# Changing an antibody Fv against a sturgeon interleukin

The target was an interleukin from Acipenser oxyrinchus oxyrinchus, possibly a single domain of it: MSTDIKQLLQCRNPENLEDYYTPEYEPMCEATALRCFSLELDTWLQNYKGENRNQAENHVECFLDTAGYVAEEAQNQSCNKTCEEYDTKKSQQFLHALENFIQESISNK

The starting design: VH: EVQLVESGGGLVQPGGSLRLSCAASGFFLEVAGIHWVRQAPGKGLEWVAYIKPSSGDIDYADSVKGRFTISADTSKNTAYLQMNSLRAEDTAVYYCSRTRYYRSSPPVLAYWGQGTLVTVSS VL: DIQMTQSPSSLSASVGDRVTITCRASQAIGNNLAWYQQKPGKAPKLLIYAASNLQSGVPSRFSGSGSGTDFTLTISSLQPEDFATYYCQSTSSPATFGQGTKVEIK

Here is the predicted structure of the unmutated complex.
Amino acid sequence: MSTDIKQLLQCRNPENLEDYYTPEYEPMCEATALRCFSLELDTWLQNYKGENRNQAENHVECFLDTAGYVAEEAQNQSCNKTCEEYDTKKSQQFLHALENFIQESISNK
Amino acid sequence: EVQLVESGGGLVQPGGSLRLSCAASGFFLEVAGIHWVRQAPGKGLEWVAYIKPSSGDIDYADSVKGRFTISADTSKNTAYLQMNSLRAEDTAVYYCSRTRYYRSSPPVLAYWGQGTLVTVSS
Amino acid sequence: DIQMTQSPSSLSASVGDRVTITCRASQAIGNNLAWYQQKPGKAPKLLIYAASNLQSGVPSRFSGSGSGTDFTLTISSLQPEDFATYYCQSTSSPATFGQGTKVEIK
């Protein structure tokens, strides 16, 4: 996951002006946050107009596959949040926040 | 691991209705492509319908357009096939399947449920 | 729409035989072709995608070749567990299956 996000940060997406719901790390909401990031990253890819679309697709595919697995393995999480309750960020800041989220998730294990 | 479990099959009279469910685990159904494929007894495979909830993409085979509706409830990680105006030729085992890739193309069907039998008979 | 025609419809073979099944598309589909195996009472199983790529967990005795309109599935040395029905599928839109090829014990 983290390596794929580092690669996506190198993929310029200058025409993407969308706001993306950007979960903050909370131990009890990890599965919900991964679902929200997965949905927003799939939308980010749909709006991708930059060069190297095939590379961006491959990294997103790898992230989505891993996120679904990690969320399935998350234990006893009880979370009342919906994606819409999180703050939004633009494309570059969203990807940075996602990278930080992954690193924080790893550190709290 | 990716798992798909179909349910809701049974015996129904011609003109009747039935709703099939495809419960998914091991992935977020909202970002995946889900297909329904059917197989009449002793016959080959026939594609029926497709949905990808995140993109809103939906498509149907001509043989079921106007009678079948595919949908998803992402909070339950479950896809549905609402079948109305059923005919004898709709008798089949119905499989749900997830594509190998999250992107819409190509529709390579890598993950399959075990199927649910629908019998349309007087 | 793309029509997929398999040949033969059925065949009889012995364990150890080399088996070849062909699939023809009604128009060119590049390498957008998948092969599936189905045993009685079971769901289909993906064998080959993109005409020649072996799906994870599929034995190396299975191989796929071809492009454009003519495609081939080959089983290099038939095993007892390979007696099944095989389907080709165009992975161009819409997804269209061939009629199937049944491989039976001789």

All structures and binding outcomes here came from computation, and none was measured.

## CDR-H2 and CDR-H1

The first candidate was VH S54Y (numbered sequentially along each chain), which replaced a CDR-H2 serine hydrogen-bonded to target D42. Predicted affinity was lower, and the complex could not be modelled with confidence. Tyrosine may have been too bulky for a spot where a short hydroxyl side chain had fitted.

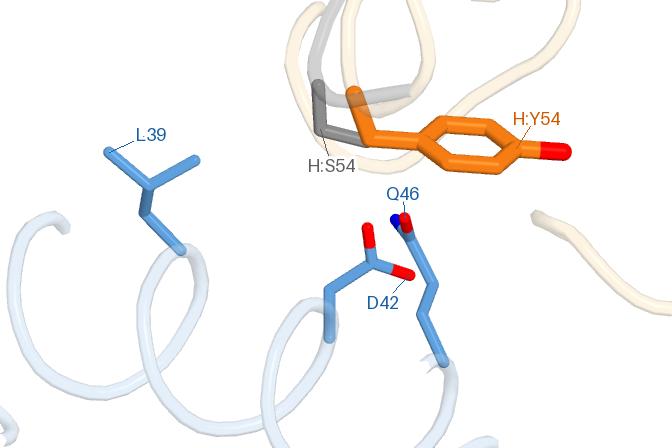
VH S54Y laid onto the earlier pose near target L39, D42 and Q46, with the old side chain gray, the new one orange and target residues blue. These views use one predicted model apiece and draw its polar contacts as dashes; the description keeps to bonds found in a majority of the models.

Next door, VH S55L changed a serine that only grazed target Q46. This was predicted to be harmless. Leucine rested against Q46, but a greasy side chain probably had little to gain from a polar neighbor. Like every tie, it was not carried forward.

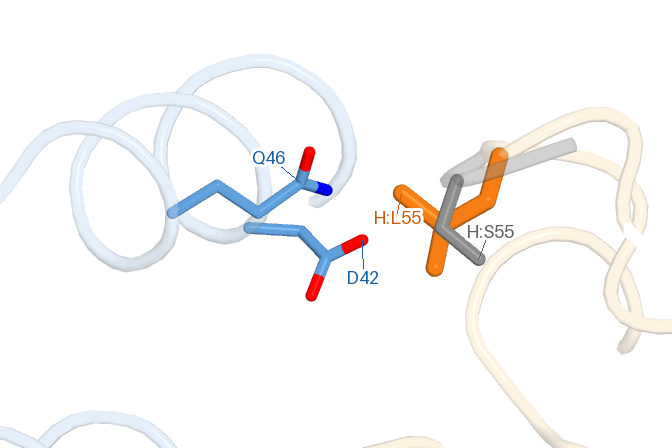
VH S55L beside target D42 and Q46.

VH G26T, F28E and S54N came together. In CDR-H1, the G26 backbone had hydrogen-bonded to target E72, while F28 lay across target L34, R35, S38, A67, G68 and A71; S54 had its bond to target D42. Predicted affinity was far lower, with no reliable pose. Putting a charge into the largely nonpolar F28 site was a plausible cause, though the other changes could have contributed.

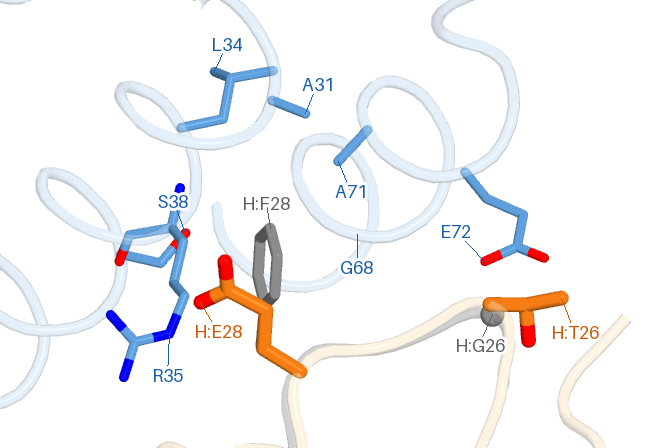
VH F28E and G26T laid onto the earlier pose near target L34, R35, A71 and E72.

Another candidate paired VH F28M, at that same site, with VH Y101G, at a CDR-H3 tyrosine that just brushed target E61. The pair was predicted to be very harmful, and no trustworthy complex emerged. Methionine kept the hydrophobic character but lacked a flat ring, and glycine may have loosened CDR-H3. Either could have been responsible.

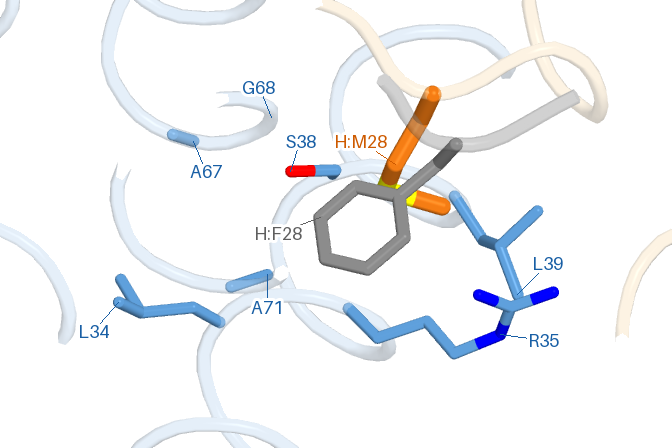
VH F28M among target L34, R35, S38, A67, G68 and A71.

## CDR-H3 and its neighbors

VH R103H altered a residue whose contact was a backbone hydrogen bond to target E61. Predicted affinity stayed about level. Histidine preserved that bond, added one to target D42 and leaned on both D42 and L45. A ring could evidently reach this surface, though the contacts did not explain why it earned nothing.

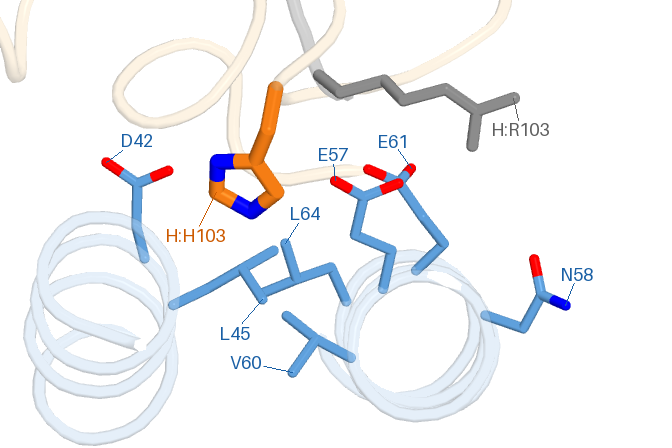
VH R103H near target D42, L45 and E61.

VH Y101N and Y102M replaced adjacent tyrosines. Y101 had skimmed target E61, whereas Y102 bonded to E61 through its backbone and sat against target E61, L64 and D65. Together they were predicted to be harmful, leaving the pose uncertain. Y102 had more contact to lose, but a change in loop shape from either substitution was also possible.

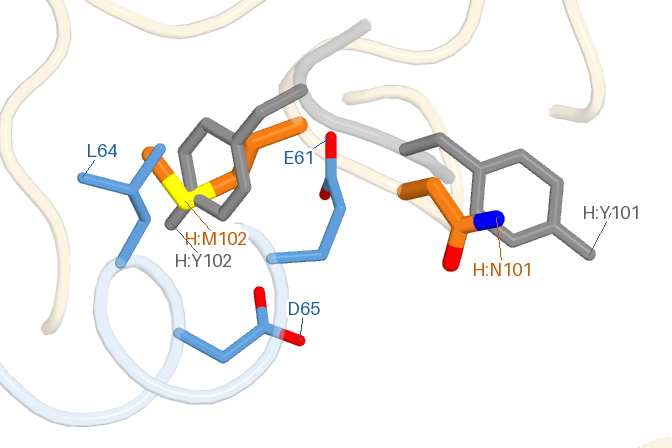
VH Y102M and Y101N by target E61, L64 and D65.

The next candidate combined VH E30G, V31S and R98Q. E30 had formed a salt bridge with target R35 and touched L39, V31 had nestled against target L39, D42 and L64, and R98 had hardly reached target D65. Predicted affinity fell sharply, and the binder could not be placed reliably. Shrinking VH 30 and 31 together may have uncovered the target's leucines, although R98Q could not be ruled out.

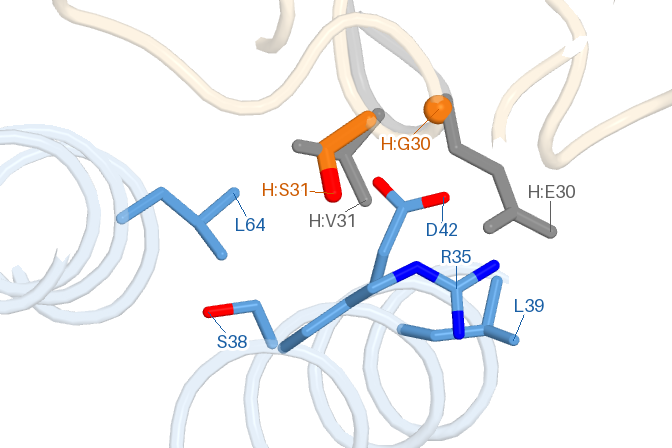
VH V31S and E30G laid onto the earlier pose near target R35, L39, D42 and L64.

VH G26R and Y102N changed the glycine bonded to target E72 and the tyrosine lying on target E61, L64 and D65. The combination was predicted to be harmless, but the pose shifted. VH R26 kept the backbone bond and reached target Y69, while VH N102 moved to target E57.

Elsewhere, VH R98 formed a salt bridge with target E61, VH R100 bonded to target N58 and VH Y101 settled on target L64, while VH S54 let go of target D42. The new contacts seemingly made up for the lost ones.

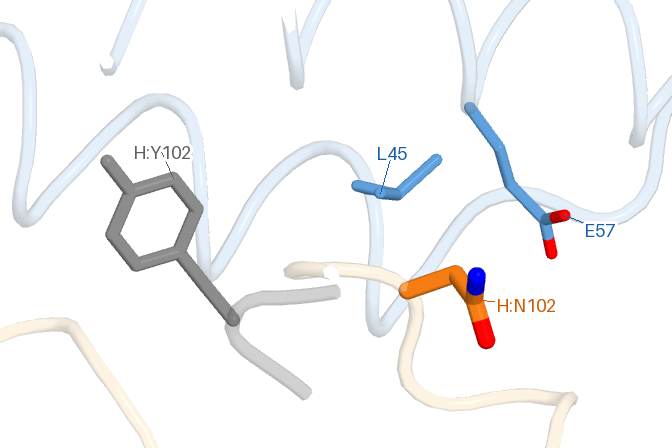
VH Y102N near target L45 and E57, with the old binder laid onto the new pose.

VH T99N changed a CDR-H3 residue with no lasting target contact. Predicted affinity was essentially unchanged. Asparagine also stayed clear of the target, and the loop apparently accepted either small polar residue.

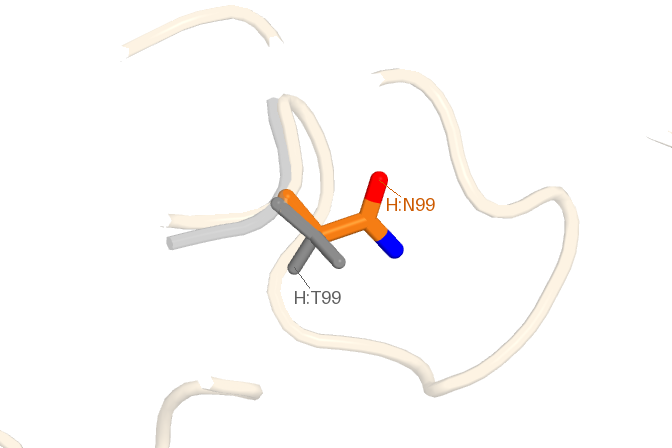
VH T99N, with no target residue close enough to draw.

## Around target R35, D42 and E61

VH E30L and Y101I replaced the glutamate that paired with target R35 and touched L39, and the tyrosine at the fringe of target E61. The changes were predicted to be harmless. VH L30 lay against R35 and L39, VH I101 met E61, and VH V31 picked up target S38. Nonpolar contact perhaps compensated for the missing salt bridge.

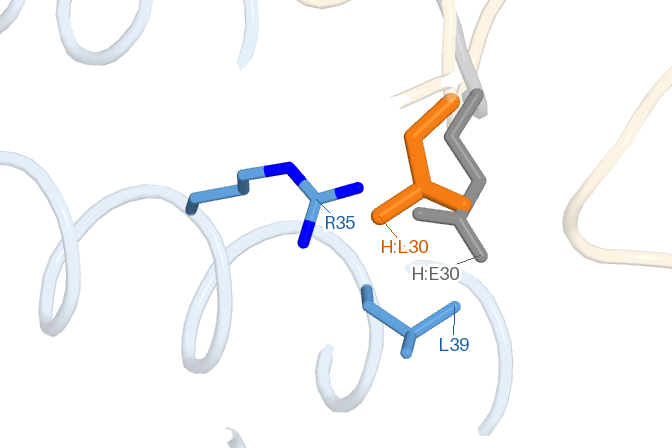
VH E30L against target R35 and L39.

VH Y101K changed that lightly engaged tyrosine alone. Predicted affinity was similar to the baseline's. Lysine lay along target E61 and formed a salt bridge with target E57. Exposed charge pairs often gain little because both partners must shed water, which may have been the case here.

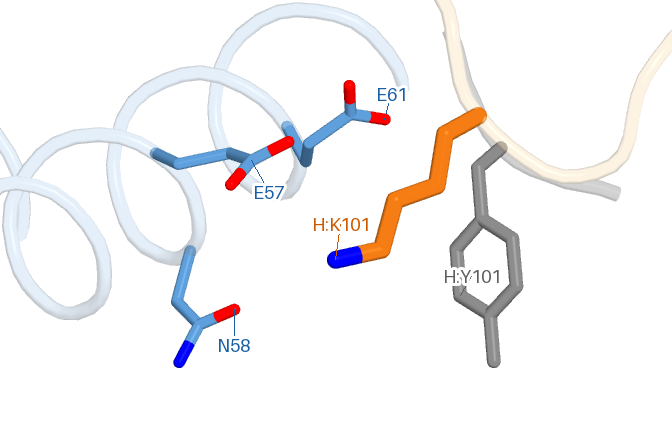
VH Y101K near target E57, N58 and E61.

With VH S55R, the serine at the edge of target Q46 became arginine. This was predicted to be harmless too. Arginine made a salt bridge to target D42 and both touched and hydrogen-bonded to Q46. Since neither leucine nor arginine made a difference, the position appeared peripheral.

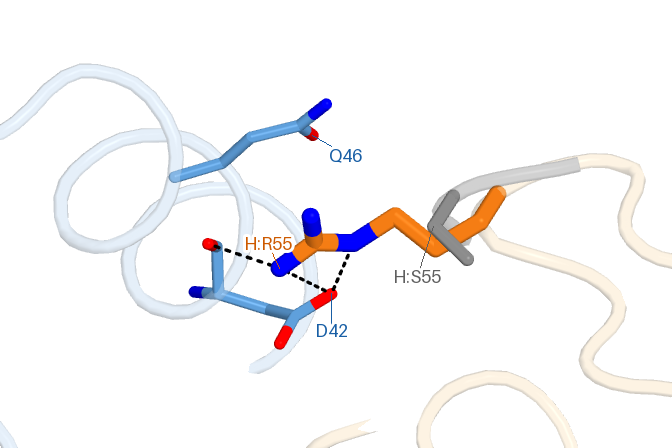
VH S55R with target D42 and Q46.

VH Y101M and Y102F revisited the tyrosine skimming target E61 and its neighbor on target E61, L64 and D65. Predicted affinity held steady. VH M101 rested on E61, and VH F102 reproduced the tyrosine's contacts, backbone bond included. That suggested the hydroxyl at VH 102 was dispensable.

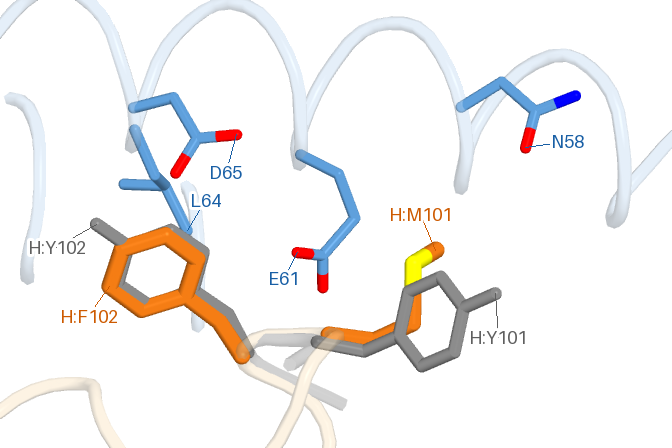
VH Y102F and Y101M near target E61, L64 and D65.

## The loops facing the target's helices

VH G26F added a side chain where only the backbone had met target E72. The change was predicted to be helpful and became the new baseline. Phenylalanine retained the hydrogen bond and laid its ring against target Y69 and E72. It likely covered surface that glycine had left bare, with Y69 offering an aromatic partner.

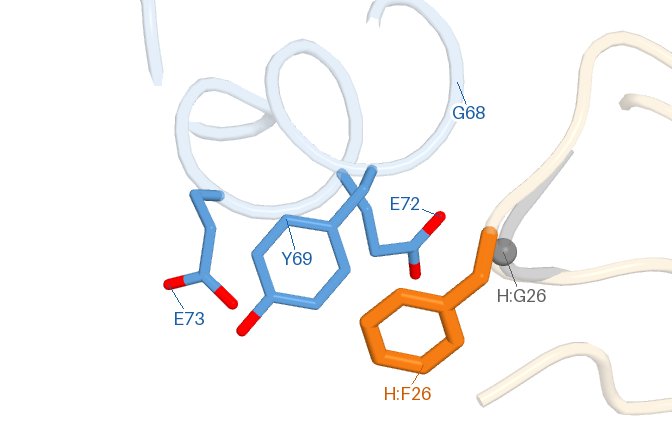
VH G26F beside target G68, Y69 and E72.

On that baseline came VH P53A, at a CDR-H2 proline with no steady target contact, and VH R103Y, at the arginine whose backbone bonded to target E61. Predicted affinity was higher, and both were carried forward. VH Y103 kept the backbone bond, hydrogen-bonded to target D42 and spread over target D42, L45, E57, V60 and L64. VH T74 and N77 also gained hydrogen bonds to target R35.

Tyrosine seemed well matched to a nonpolar patch bordered by acids, reaching more of it than histidine had. VH A53 still made no steady contact, but an indirect contribution remained possible.

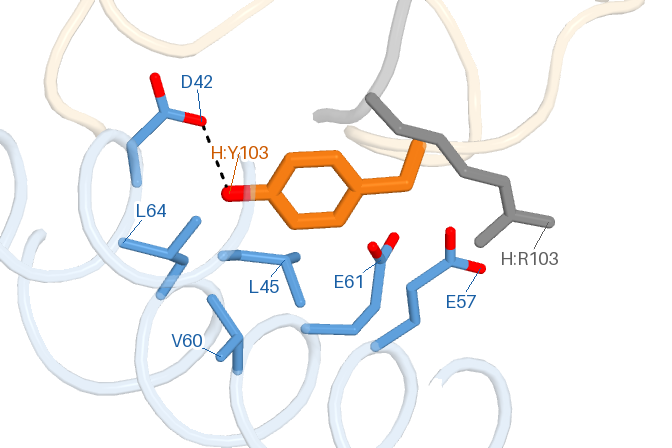
VH R103Y among target D42, L45, E57, V60, E61 and L64.

VH F26G then removed the ring that lay on target Y69 and E72. Predicted affinity was much lower. The backbone bond to E72 survived, but the side-chain contacts vanished, as did the bond from VH N77 to target R35. This single reversal indicated that the ring itself mattered, and the baseline kept it.

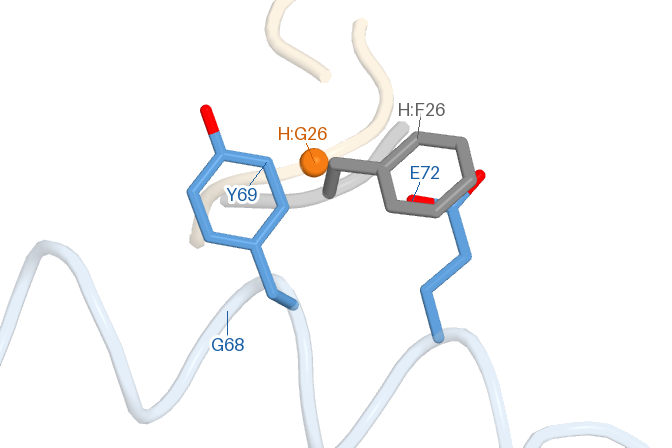
VH F26G near target G68, Y69 and E72.

VH F26Y and F28R changed both the ring on target Y69 and E72 and the ring in the site around target R35, S38 and G68. The pair was predicted to be strongly harmful and gave no dependable pose. Arginine was the likelier cause, since it brought a positive charge into a largely nonpolar site beside R35, but F26Y was never tested alone.

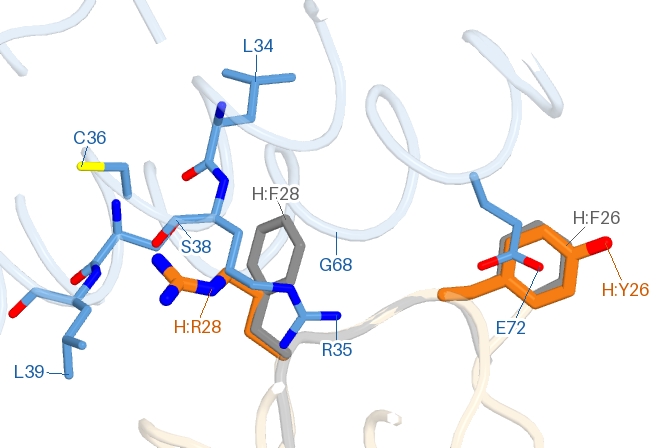
VH F28R and F26Y laid onto the earlier pose near target L34, R35, G68 and E72.

VH E30Y, V31L and Y101Q were tried together. In the baseline, E30 paired with target R35, V31 touched target L39, D42 and L64, and Y101 rested on target E61. Predicted affinity rose, and all three were kept. VH Y30 gave up the salt bridge and lay on L39, while VH L31 and Q101 retained their predecessors' partners. VH F28 traded target L34 for L64, and VH K52 and S54 both released target D42.

Larger side chains may have covered the target's leucines well enough to outweigh the lost polar bonds, though no single change could be credited.

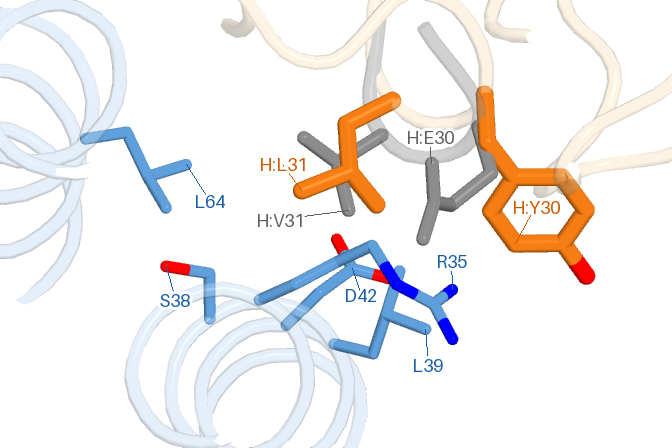
VH V31L and E30Y near target R35, L39, D42 and L64.

## The whole interface

The best design carried VH G26F, E30Y, V31L, P53A, Y101Q and R103Y, with VL unchanged. Its predicted affinity was far higher than the starting design's, and its modelled interface was moderately confident.

Its sequences: VH: EVQLVESGGGLVQPGGSLRLSCAASFFFLYLAGIHWVRQAPGKGLEWVAYIKASSGDIDYADSVKGRFTISADTSKNTAYLQMNSLRAEDTAVYYCSRTRQYYSSPPVLAYWGQGTLVTVSS VL: DIQMTQSPSSLSASVGDRVTITCRASQAIGNNLAWYQQKPGKAPKLLIYAASNLQSGVPSRFSGSGSGTDFTLTISSLQPEDFATYYCQSTSSPATFGQGTKVEIK

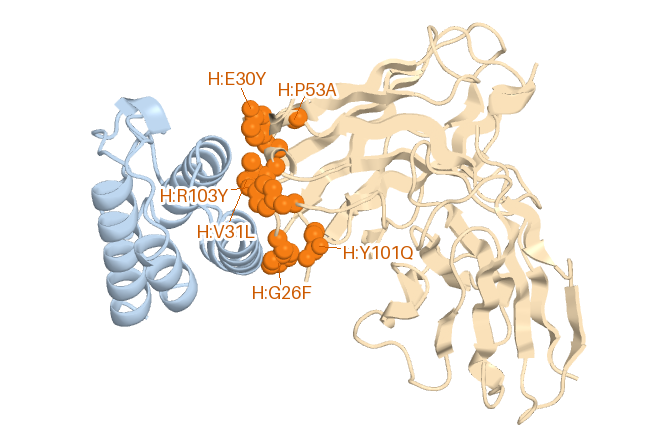
The final complex, with the target pale blue, the binder pale orange and side chains that differ from the start as orange spheres.

## What this target wants

The predictions favored aromatic and other hydrophobic side chains from CDR-H1 and CDR-H3 lying across the target's helices. The clearest evidence was for phenylalanine at VH 26, against target Y69 and E72. Phenylalanine also looked right for the VH 28 site around target S38, A67, G68 and A71, as every candidate replacing it lost heavily in predicted affinity, albeit alongside other changes.

Within combined changes, the predictions favored tyrosine at VH 103, covering target L45, V60 and L64 while bonding to D42, and large hydrophobic residues at VH 30 and 31 over target L39. Tyrosine or phenylalanine at VH 102 preserved the original pose, with the backbones of VH 102 and 103 holding target E61. VH 55 and 101 accepted varied side chains.

The predictions argued against tyrosine at VH 54, glycine at VH 26 and, less directly, charge at VH 28 or shrinking VH 30 and 31 together. Added salt bridges brought no predicted gain, so covering the target's nonpolar surface looked more promising than pairing its charges.